An aspartate sits partway along a helical face of the DUF4404 domain-containing protein from Thalassospira, with a lysine right beside it and another a turn away. Much of the surrounding surface is made of alanines, serines, glutamines and a threonine. This face is the target for a series of nanobody variants, each built on the best design so far, the baseline, and compared with it. Every structure and outcome here comes from a computer prediction, and none has been measured at the bench.

Target sequence: MTQTLGQLIADAQQAYADAAATYQNATIDQKLKSKPELDKAASLLTSLQAKQLDNAKQVDDADVAEMAKLRQQVNDAAALQQGLAKLVSILVKFV

Starting nanobody: QVQLVETGGGLVQPGGSLRLSCTASGYTSDIYFDNWVRQAPGKGLEWLSGISDDGIYIYYVDSVKGRFTISRDNAKNTLYLQMNSLQPDDTAVYFCARTAFDPSSYTLLQYWGQGTQVTVSS

Folding the sequences together gives this model.
Amino acid sequence: MTQTLGQLIADAQQAYADAAATYQNATIDQKLKSKPELDKAASLLTSLQAKQLDNAKQVDDADVAEMAKLRQQVNDAAALQQGLAKLVSILVKFV
Amino acid sequence: QVQLVETGGGLVQPGGSLRLSCTASGYTSDIYFDNWVRQAPGKGLEWLSGISDDGIYIYYVDSVKGRFTISRDNAKNTLYLQMNSLQPDDTAVYFCARTAFDPSSYTLLQYWGQGTQVTVSS
Repeated sequence: MTQTLGQLIADAQQAYADAAATYQNATIDQKLKSKPELDKAASLLTSLQAKQLDNAKQVDDADVAEMAKLRQQVNDAAALQQGLAKLVSILVKFV
Repeated sequence: QVQLVETGGGLVQPGGSLRLSCTASGYTSDIYFDNWVRQAPGKGLEWLSGISDDGIYIYYVDSVKGRFTISRDNAKNTLYLQMNSLQPDDTAVYFCARTAFDPSSYTLLQYWGQGTQVTVSS
């Protein structure tokens, strides 16, 4: 199934919102581990909103699949850092 | 709910320096990330730098690394951009922007200032 860049970025925004909610309720140790990637993801999303992107561009199926997997991870405070790192790895491709 | 106001722009000669300020007022969430973005005449927006709400995590685009420094003073709710070694291609409107998580609406909110003009010309 193909997905556009605009759809992938919308999914990324939702993943970040989920991650931020998970982060708010995480333990202090989990927050310390996740904060760097949370802030990097926010920075990348802001940068992408500032760019004139071709939102109709098709994106790789691998990025779509990785987005689906990280969506589960960012709902779990214990996996939050790993989910955010995957989100960052996807977003840097388009900055 | 949040208002951002940029100041400190102006005309400067090549090689000069300027310090931009962005003062925030109103309520903000506990989780946010502040940014500087610029737009040169006839160009799209260009992300420059970002800083976490506690000031610990700082990022730069490669083109300004070493010349620009982002910082914040949370007691004054103010974000700064120190710009050194300015060149004519740094001419742009400079905006501060805040990305904040709103737990009541479970959404990301983006706030922008009105911008401040920086012109680098001999």

Residues are numbered sequentially along each chain, without an antibody numbering scheme. The aspartate is the target's D39, and in the starting model the nanobody's F33, S52 and Y57 all rest against it. CDR3 reaches across to another helix, covering the target from Q13 to Q24.

The first variant carries F33→K in CDR1 and is predicted to bind more weakly. The phenylalanine lies over the target's D39, A42 and S43. A lysine might seem a natural partner for the aspartate, but the variant has no reliable docked position, so any attraction may not make up for losing the ring.

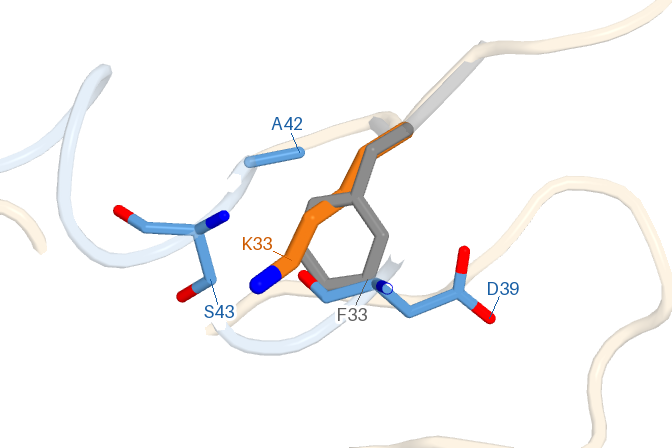
F33→K laid onto the baseline's pose near target D39, A42 and S43, with the old side chain gray, the new one orange and target residues blue. Here and below, any dashes link polar atoms that lie close in one sampled model; some don't hold up in repeat predictions, and the text doesn't count them.

With S52→F, P103→H and L108→Q together, predicted binding is reduced. In the baseline, S52 of CDR2 sits against target D39, while in CDR3, P103 grazes target Q24 and L108 meets Q13 and Y16. The variant cannot be placed with confidence. Crowding near D39 and the loss of a nonpolar contact at Y16 are both plausible causes.

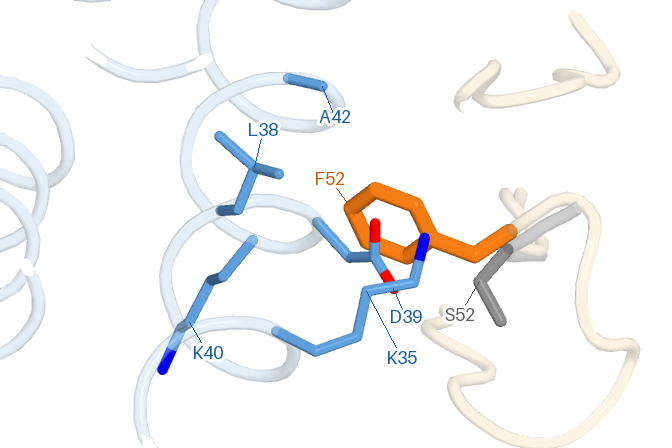
S52→F laid onto the baseline's pose, with target K35, L38, D39, K40 and A42.

Combining I31→D, F33→M and Y57→R has a negative predicted effect. The original residues span much of the site: I31 touches target Y23 and Q24, F33 covers the area around A42, and Y57 leans on K35, P36 and D39. No dependable arrangement emerges for the replacements, so their individual effects stay unknown.

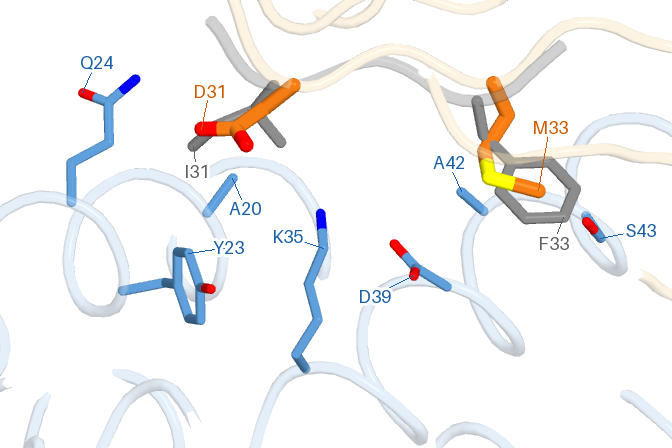
I31→D and F33→M, with target Y23, Q24, D39, A42 and S43.

The single CDR3 mutation F101→L is predicted to destabilize the complex. F101 lies across the target's A17, A20 and A21 and reaches Q24. Alanines leave a low, nonpolar surface that a flat ring may cover better than a branched leucine, although the variant's placement is too uncertain to confirm this.

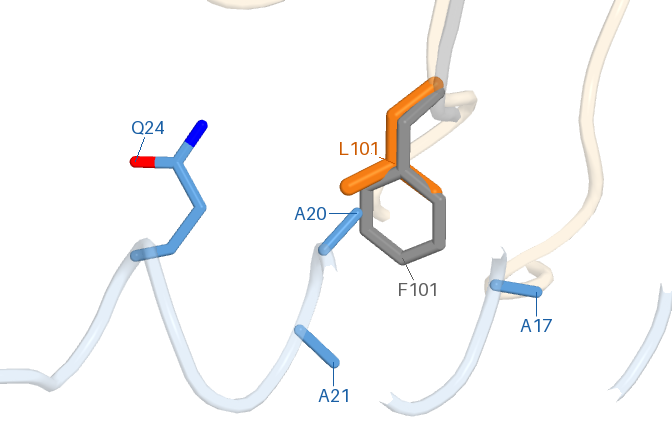
F101→L beside target A17, A20, A21 and Q24.

Next come I31→Y, Y57→W and T99→V, and predicted binding is weaker. The new aromatics add bulk where the nanobody meets target Y23 and Q24 and the patch around P36. Valine removes the hydroxyl through which T99, in CDR3, hydrogen bonds to target T46. Without a trustworthy model of this complex, none of these can be singled out.

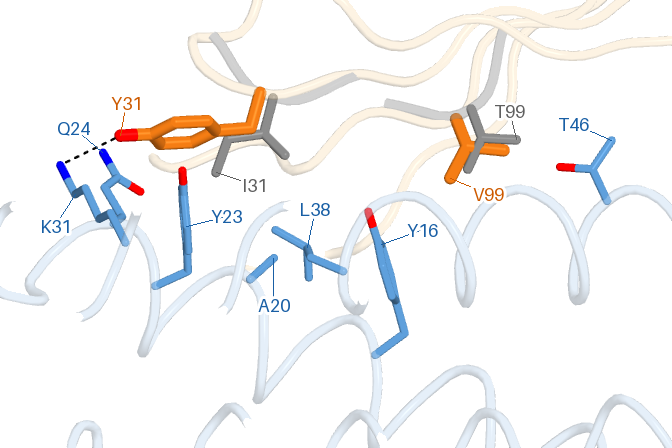
I31→Y and T99→V, with target Y16, A20, Y23, Q24 and T46.

The variant with Y57→N in CDR2 is predicted to bind far more tightly. Tyrosine rests against target K35, P36 and D39, whereas asparagine concentrates on D39 and hydrogen bonds to it. Elsewhere, the nanobody's N35 gains a hydrogen bond to target T46, and its Q110 settles against Q49. A compact donor suits a carboxylate, and these distant gains suggest that removing the ring also lets the whole nanobody seat better. This variant becomes the baseline.

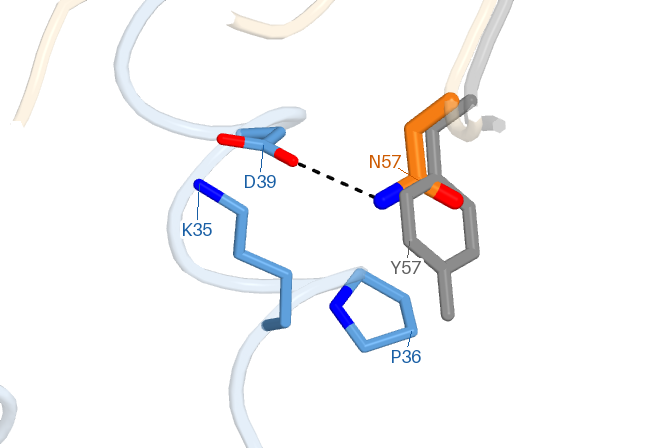
Y57→N beside target K35, P36 and D39.

For I31→L, Y59→H and L108→V, predicted binding is much weaker. Y59 in CDR2 hydrogen bonds to the target backbone at P36 and K40, while the shorter histidine only rests against K40 and S43. V108 trades target Q13 for A17, and the nanobody's Y106 loses a backbone hydrogen bond with target Q14. L31 actually extends its reach to target Y23 and L38. The lost hydrogen bonds may outweigh that, but the mutations are not tested separately.

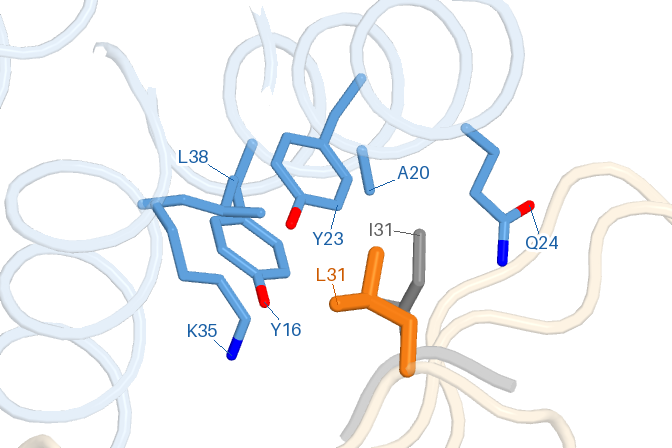
I31→L among target Y16, A20, Y23, Q24, K35 and L38.

On its own, I31→G sharply reduces predicted binding. This CDR1 isoleucine contacts target A20 and Q24 in the baseline, while glycine only skims Y16 and K35. The nanobody also loses hydrogen bonds to target T46 and Q14, along with L108's contact with Q13. The side chain probably helps hold the wider interface in position, and glycine may loosen the loop as well.

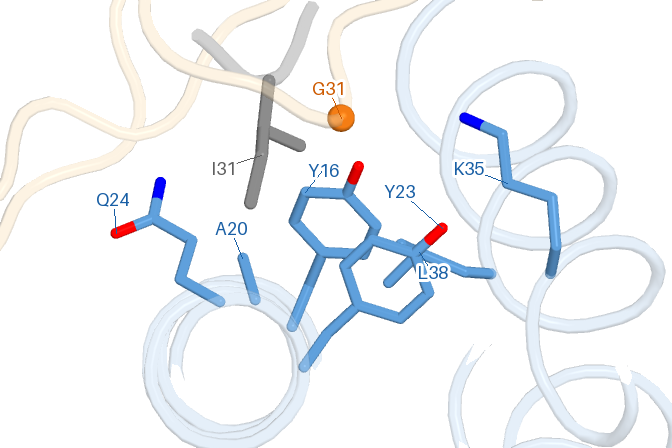
I31→G, with target Y16, A20, Y23, Q24, K35 and L38.

The set N35→G, S52→T and Y59→K is predicted to destabilize the complex greatly. It removes the amide that bonds to target T46 and the phenol that bonds to the backbone of P36 and K40, while adding a methyl group beside D39. No convincing binding mode remains, perhaps because the polar anchors are lost together.

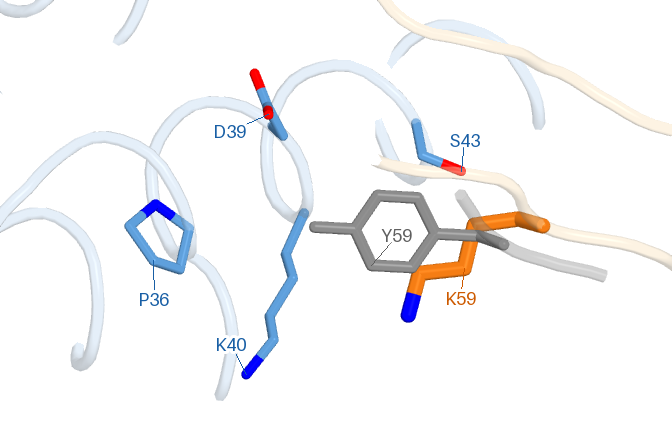
Y59→K near target P36, D39, K40 and S43.

A variant with D30→L, N35→E and F101→I is predicted to bind far more weakly. The nanobody's D30 has no consistent partner, but N35 bonds to target T46 and F101 covers the alanine patch. The new side chains cannot be located reliably. The result fits a preference for a ring at 101, though a longer, charged residue at 35 could also be responsible.

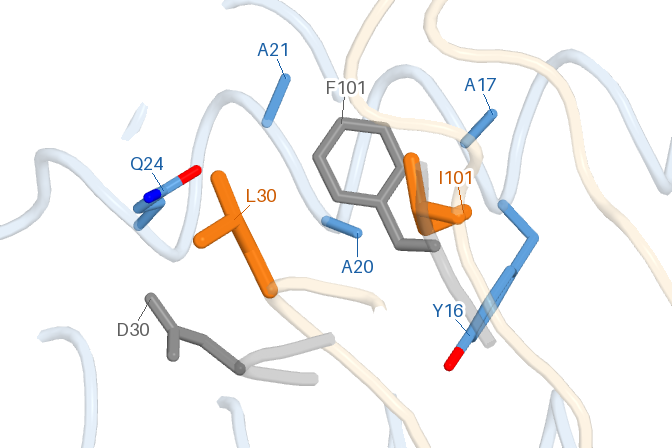
F101→I and D30→L, with target Y16, A17, A20, A21 and Q24.

With N57→S, predicted binding is essentially unchanged. Serine touches and hydrogen bonds to target D39 just as asparagine does. Other contacts shuffle: the nanobody's D54 gains a salt bridge with target K35, Y59 shifts from P36 and D39 toward S43, and Q110 stops packing against Q49. Either small hydrogen bond donor appears to serve here. The baseline keeps N57.

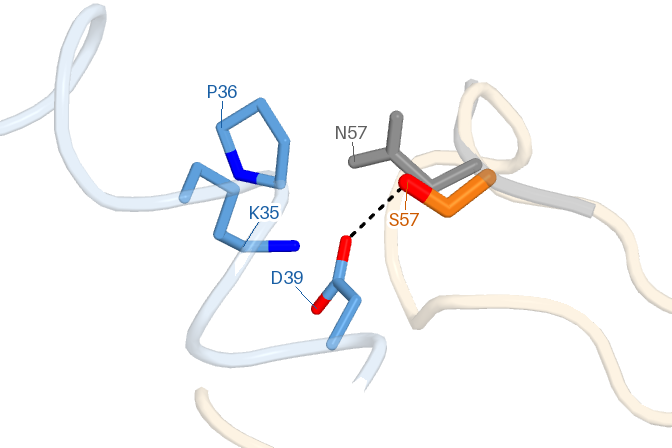
N57→S beside target K35, P36 and D39.

Tried alone, F33→M has a large negative predicted effect. Methionine touches the same target residues, D39, A42 and S43, so its own contacts do not explain the drop. However, hydrogen bonds to target T46 and Q14 disappear, and the nanobody's D53 comes close to the like-charged D39. A rigid ring may set the spacing of the interface in a way that a flexible chain cannot.

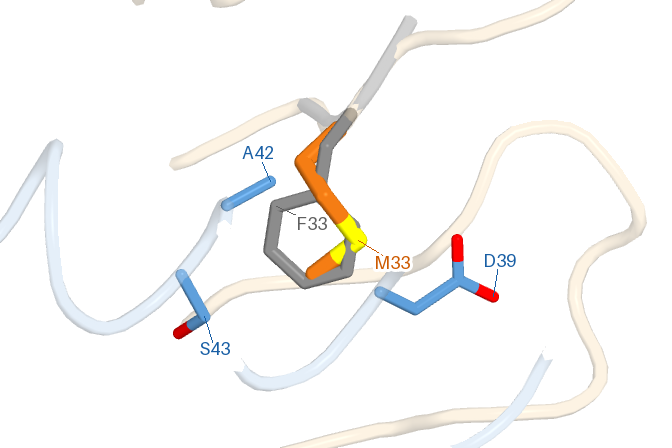
F33→M against target D39, A42 and S43.

Predicted binding is greatly reduced by F33→T, D53→Y and T99→S. The ring over target A42 is gone, as is the CDR2 charge that forms a salt bridge with target K35. Serine could in principle keep T99's hydrogen bond to T46, but the modelled complex is too uncertain to say whether it does.

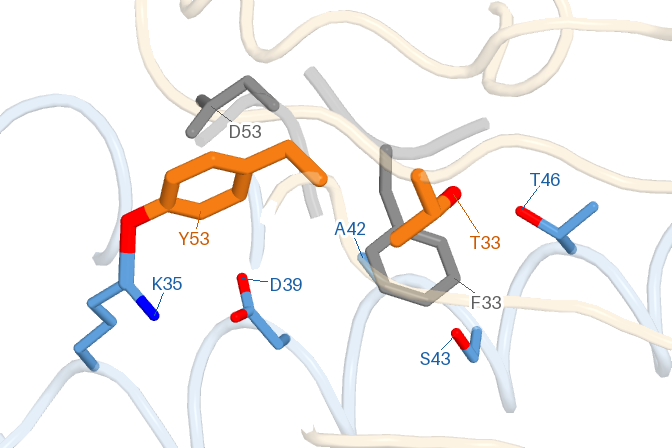
F33→T and D53→Y, with target K35, D39, A42, S43 and T46.

The CDR3 mutation Q110→N is predicted to weaken binding. Glutamine lies against target Q49 and hydrogen bonds to it, whereas asparagine hardly reaches it. Both carry an amide and differ only by a methylene group, which makes length the likely explanation.

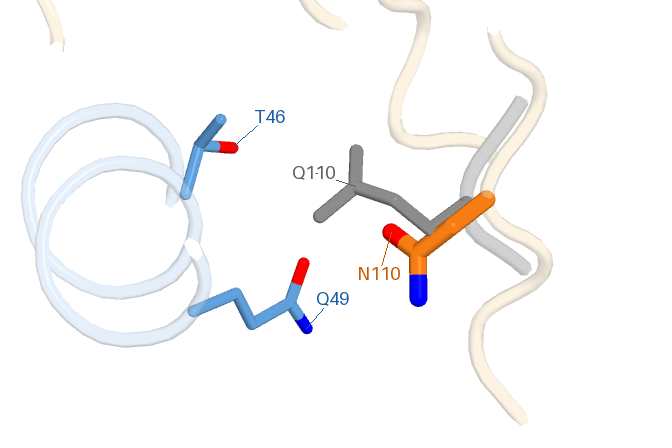
Q110→N near target T46 and Q49.

Also in CDR3, T99→L is predicted to stabilize the complex. Threonine's hydrogen bond to target T46 gives way to leucine packing against the target's A42 and L45. The nanobody's F101 loses touch with target Q24, and Y106 loses its backbone bond with Q14. Covering this nonpolar spot is apparently worth more than those losses, and L99 joins N57 in the baseline.

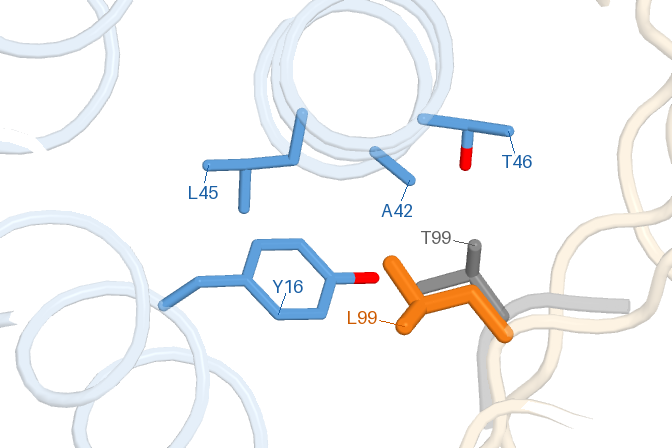
T99→L among target Y16, A42, L45 and T46.

When F33→H, F101→Y and Q110→Y are introduced together, predicted binding is improved. H33 keeps the ring's contacts with target D39, A42 and S43 and adds hydrogen bonds to D39 and S43. Y101 covers the same alanines as before. Q110 only brushes target T46 and Q49 in this baseline, whereas Y110 lies against Q49 and hydrogen bonds to Q13. Nearby, the nanobody's W47 gains contact with S43 and N57 with P36, and D54 no longer sits close to D39, although Y106 leaves A21. Rings with polar groups seem well matched to this surface, but the credit belongs to the set. All three mutations enter the baseline.

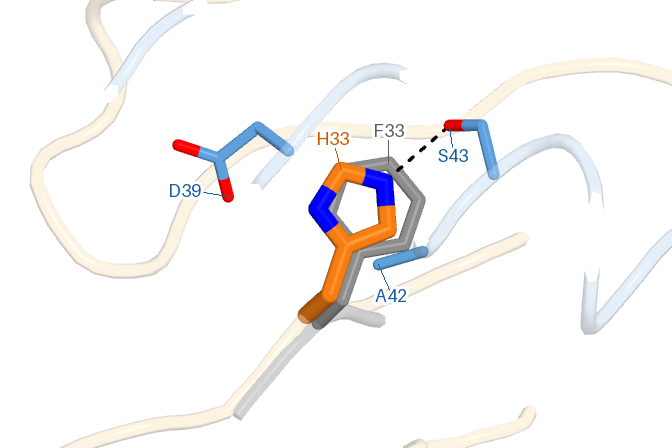
F33→H against target D39, A42 and S43.

The combination I31→D, Y101→F and Y106→N is predicted to bind much more weakly. I31 nestles against target A20, Y23 and Q24, while aspartate makes only glancing contact. F101 still covers the alanines and reaches Q24, and N106 gains a hydrogen bond to target D18, but H33 loses its hold on S43 and N57 leaves P36. A charge in place of the nonpolar I31 is a reasonable suspect, given how glycine fares there, though it is not isolated.

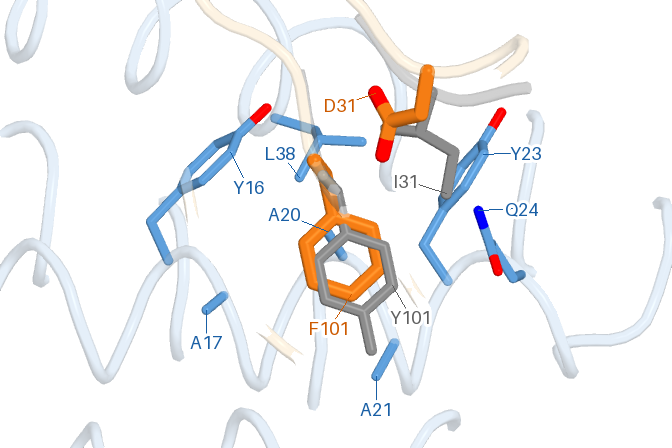
Y101→F and I31→D, with target A17, A20, A21, Y23 and Q24.

For H33→I, Y101→F and Y110→Q, the predicted effect is strongly negative. Isoleucine still touches target A42 and S43, but it leaves D39 and its side chain cannot hydrogen bond. F101 keeps the alanine contacts, while Q110 lacks the tyrosine's bond to target Q13. The nanobody's D53 and D54 both end up near D39, and L99 loses the target's L45. Lost hydrogen bonds and charge repulsion probably both contribute, and the baseline stands.

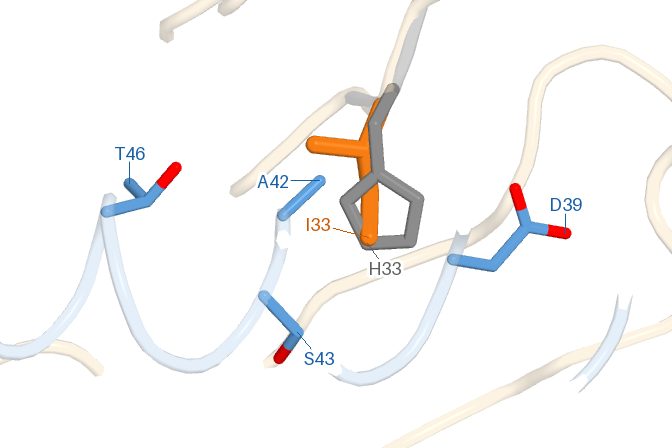
H33→I beside target D39, A42, S43 and T46.

The best design overall carries F33→H, Y57→N, T99→L, F101→Y and Q110→Y. It is predicted to bind far more tightly than the starting nanobody, and its interface is modelled with confidence.

Final nanobody: QVQLVETGGGLVQPGGSLRLSCTASGYTSDIYHDNWVRQAPGKGLEWLSGISDDGINIYYVDSVKGRFTISRDNAKNTLYLQMNSLQPDDTAVYFCARLAYDPSSYTLLYYWGQGTQVTVSS

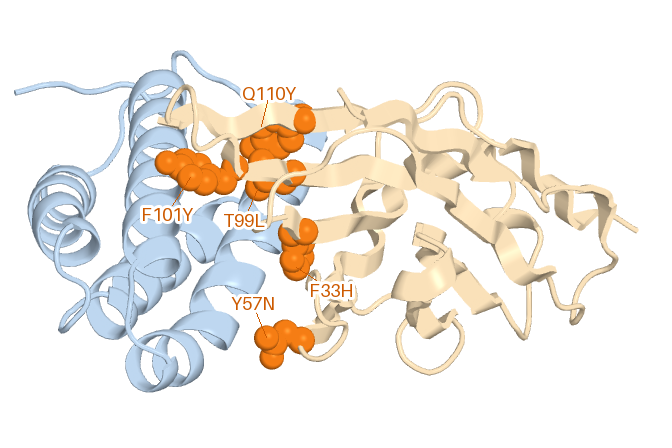
The whole final complex, with the target pale blue, the nanobody pale orange and the side chains that differ from the start as orange spheres.

Around the target's D39, the predictions favor compact hydrogen bond donors. Nanobody position 57 gives the clearest evidence: asparagine does far better than tyrosine, and serine does about as well as asparagine. Position 33 appears to want a ring, either phenylalanine or the histidine of the best design, which also bonds to D39 and S43. Beside them, that design keeps a small S52, D53 paired with target K35, and Y59 bonded to the backbone of P36, though these are only ever changed in groups.

On the nonpolar parts of the target, the predictions favor leucine at nanobody position 99 against A42 and L45, an aromatic ring at 101 over A17, A20 and A21, and isoleucine at 31 against A20, Y23 and Q24. Position 110 seems to need enough length to reach target Q49, as glutamine or tyrosine can. The nanobody's N35 on T46 and L108 on Q13, Y16 and A17 fill out the interface, together with its untested framework residues L45 and W47.

The predictions argue against replacing the rings at 33 or 101 with nonaromatic side chains, stripping the side chain from 31, shortening 110 or putting a bulky ring at 57. They also suggest keeping the acidic residues of CDR2 from crowding the target's D39.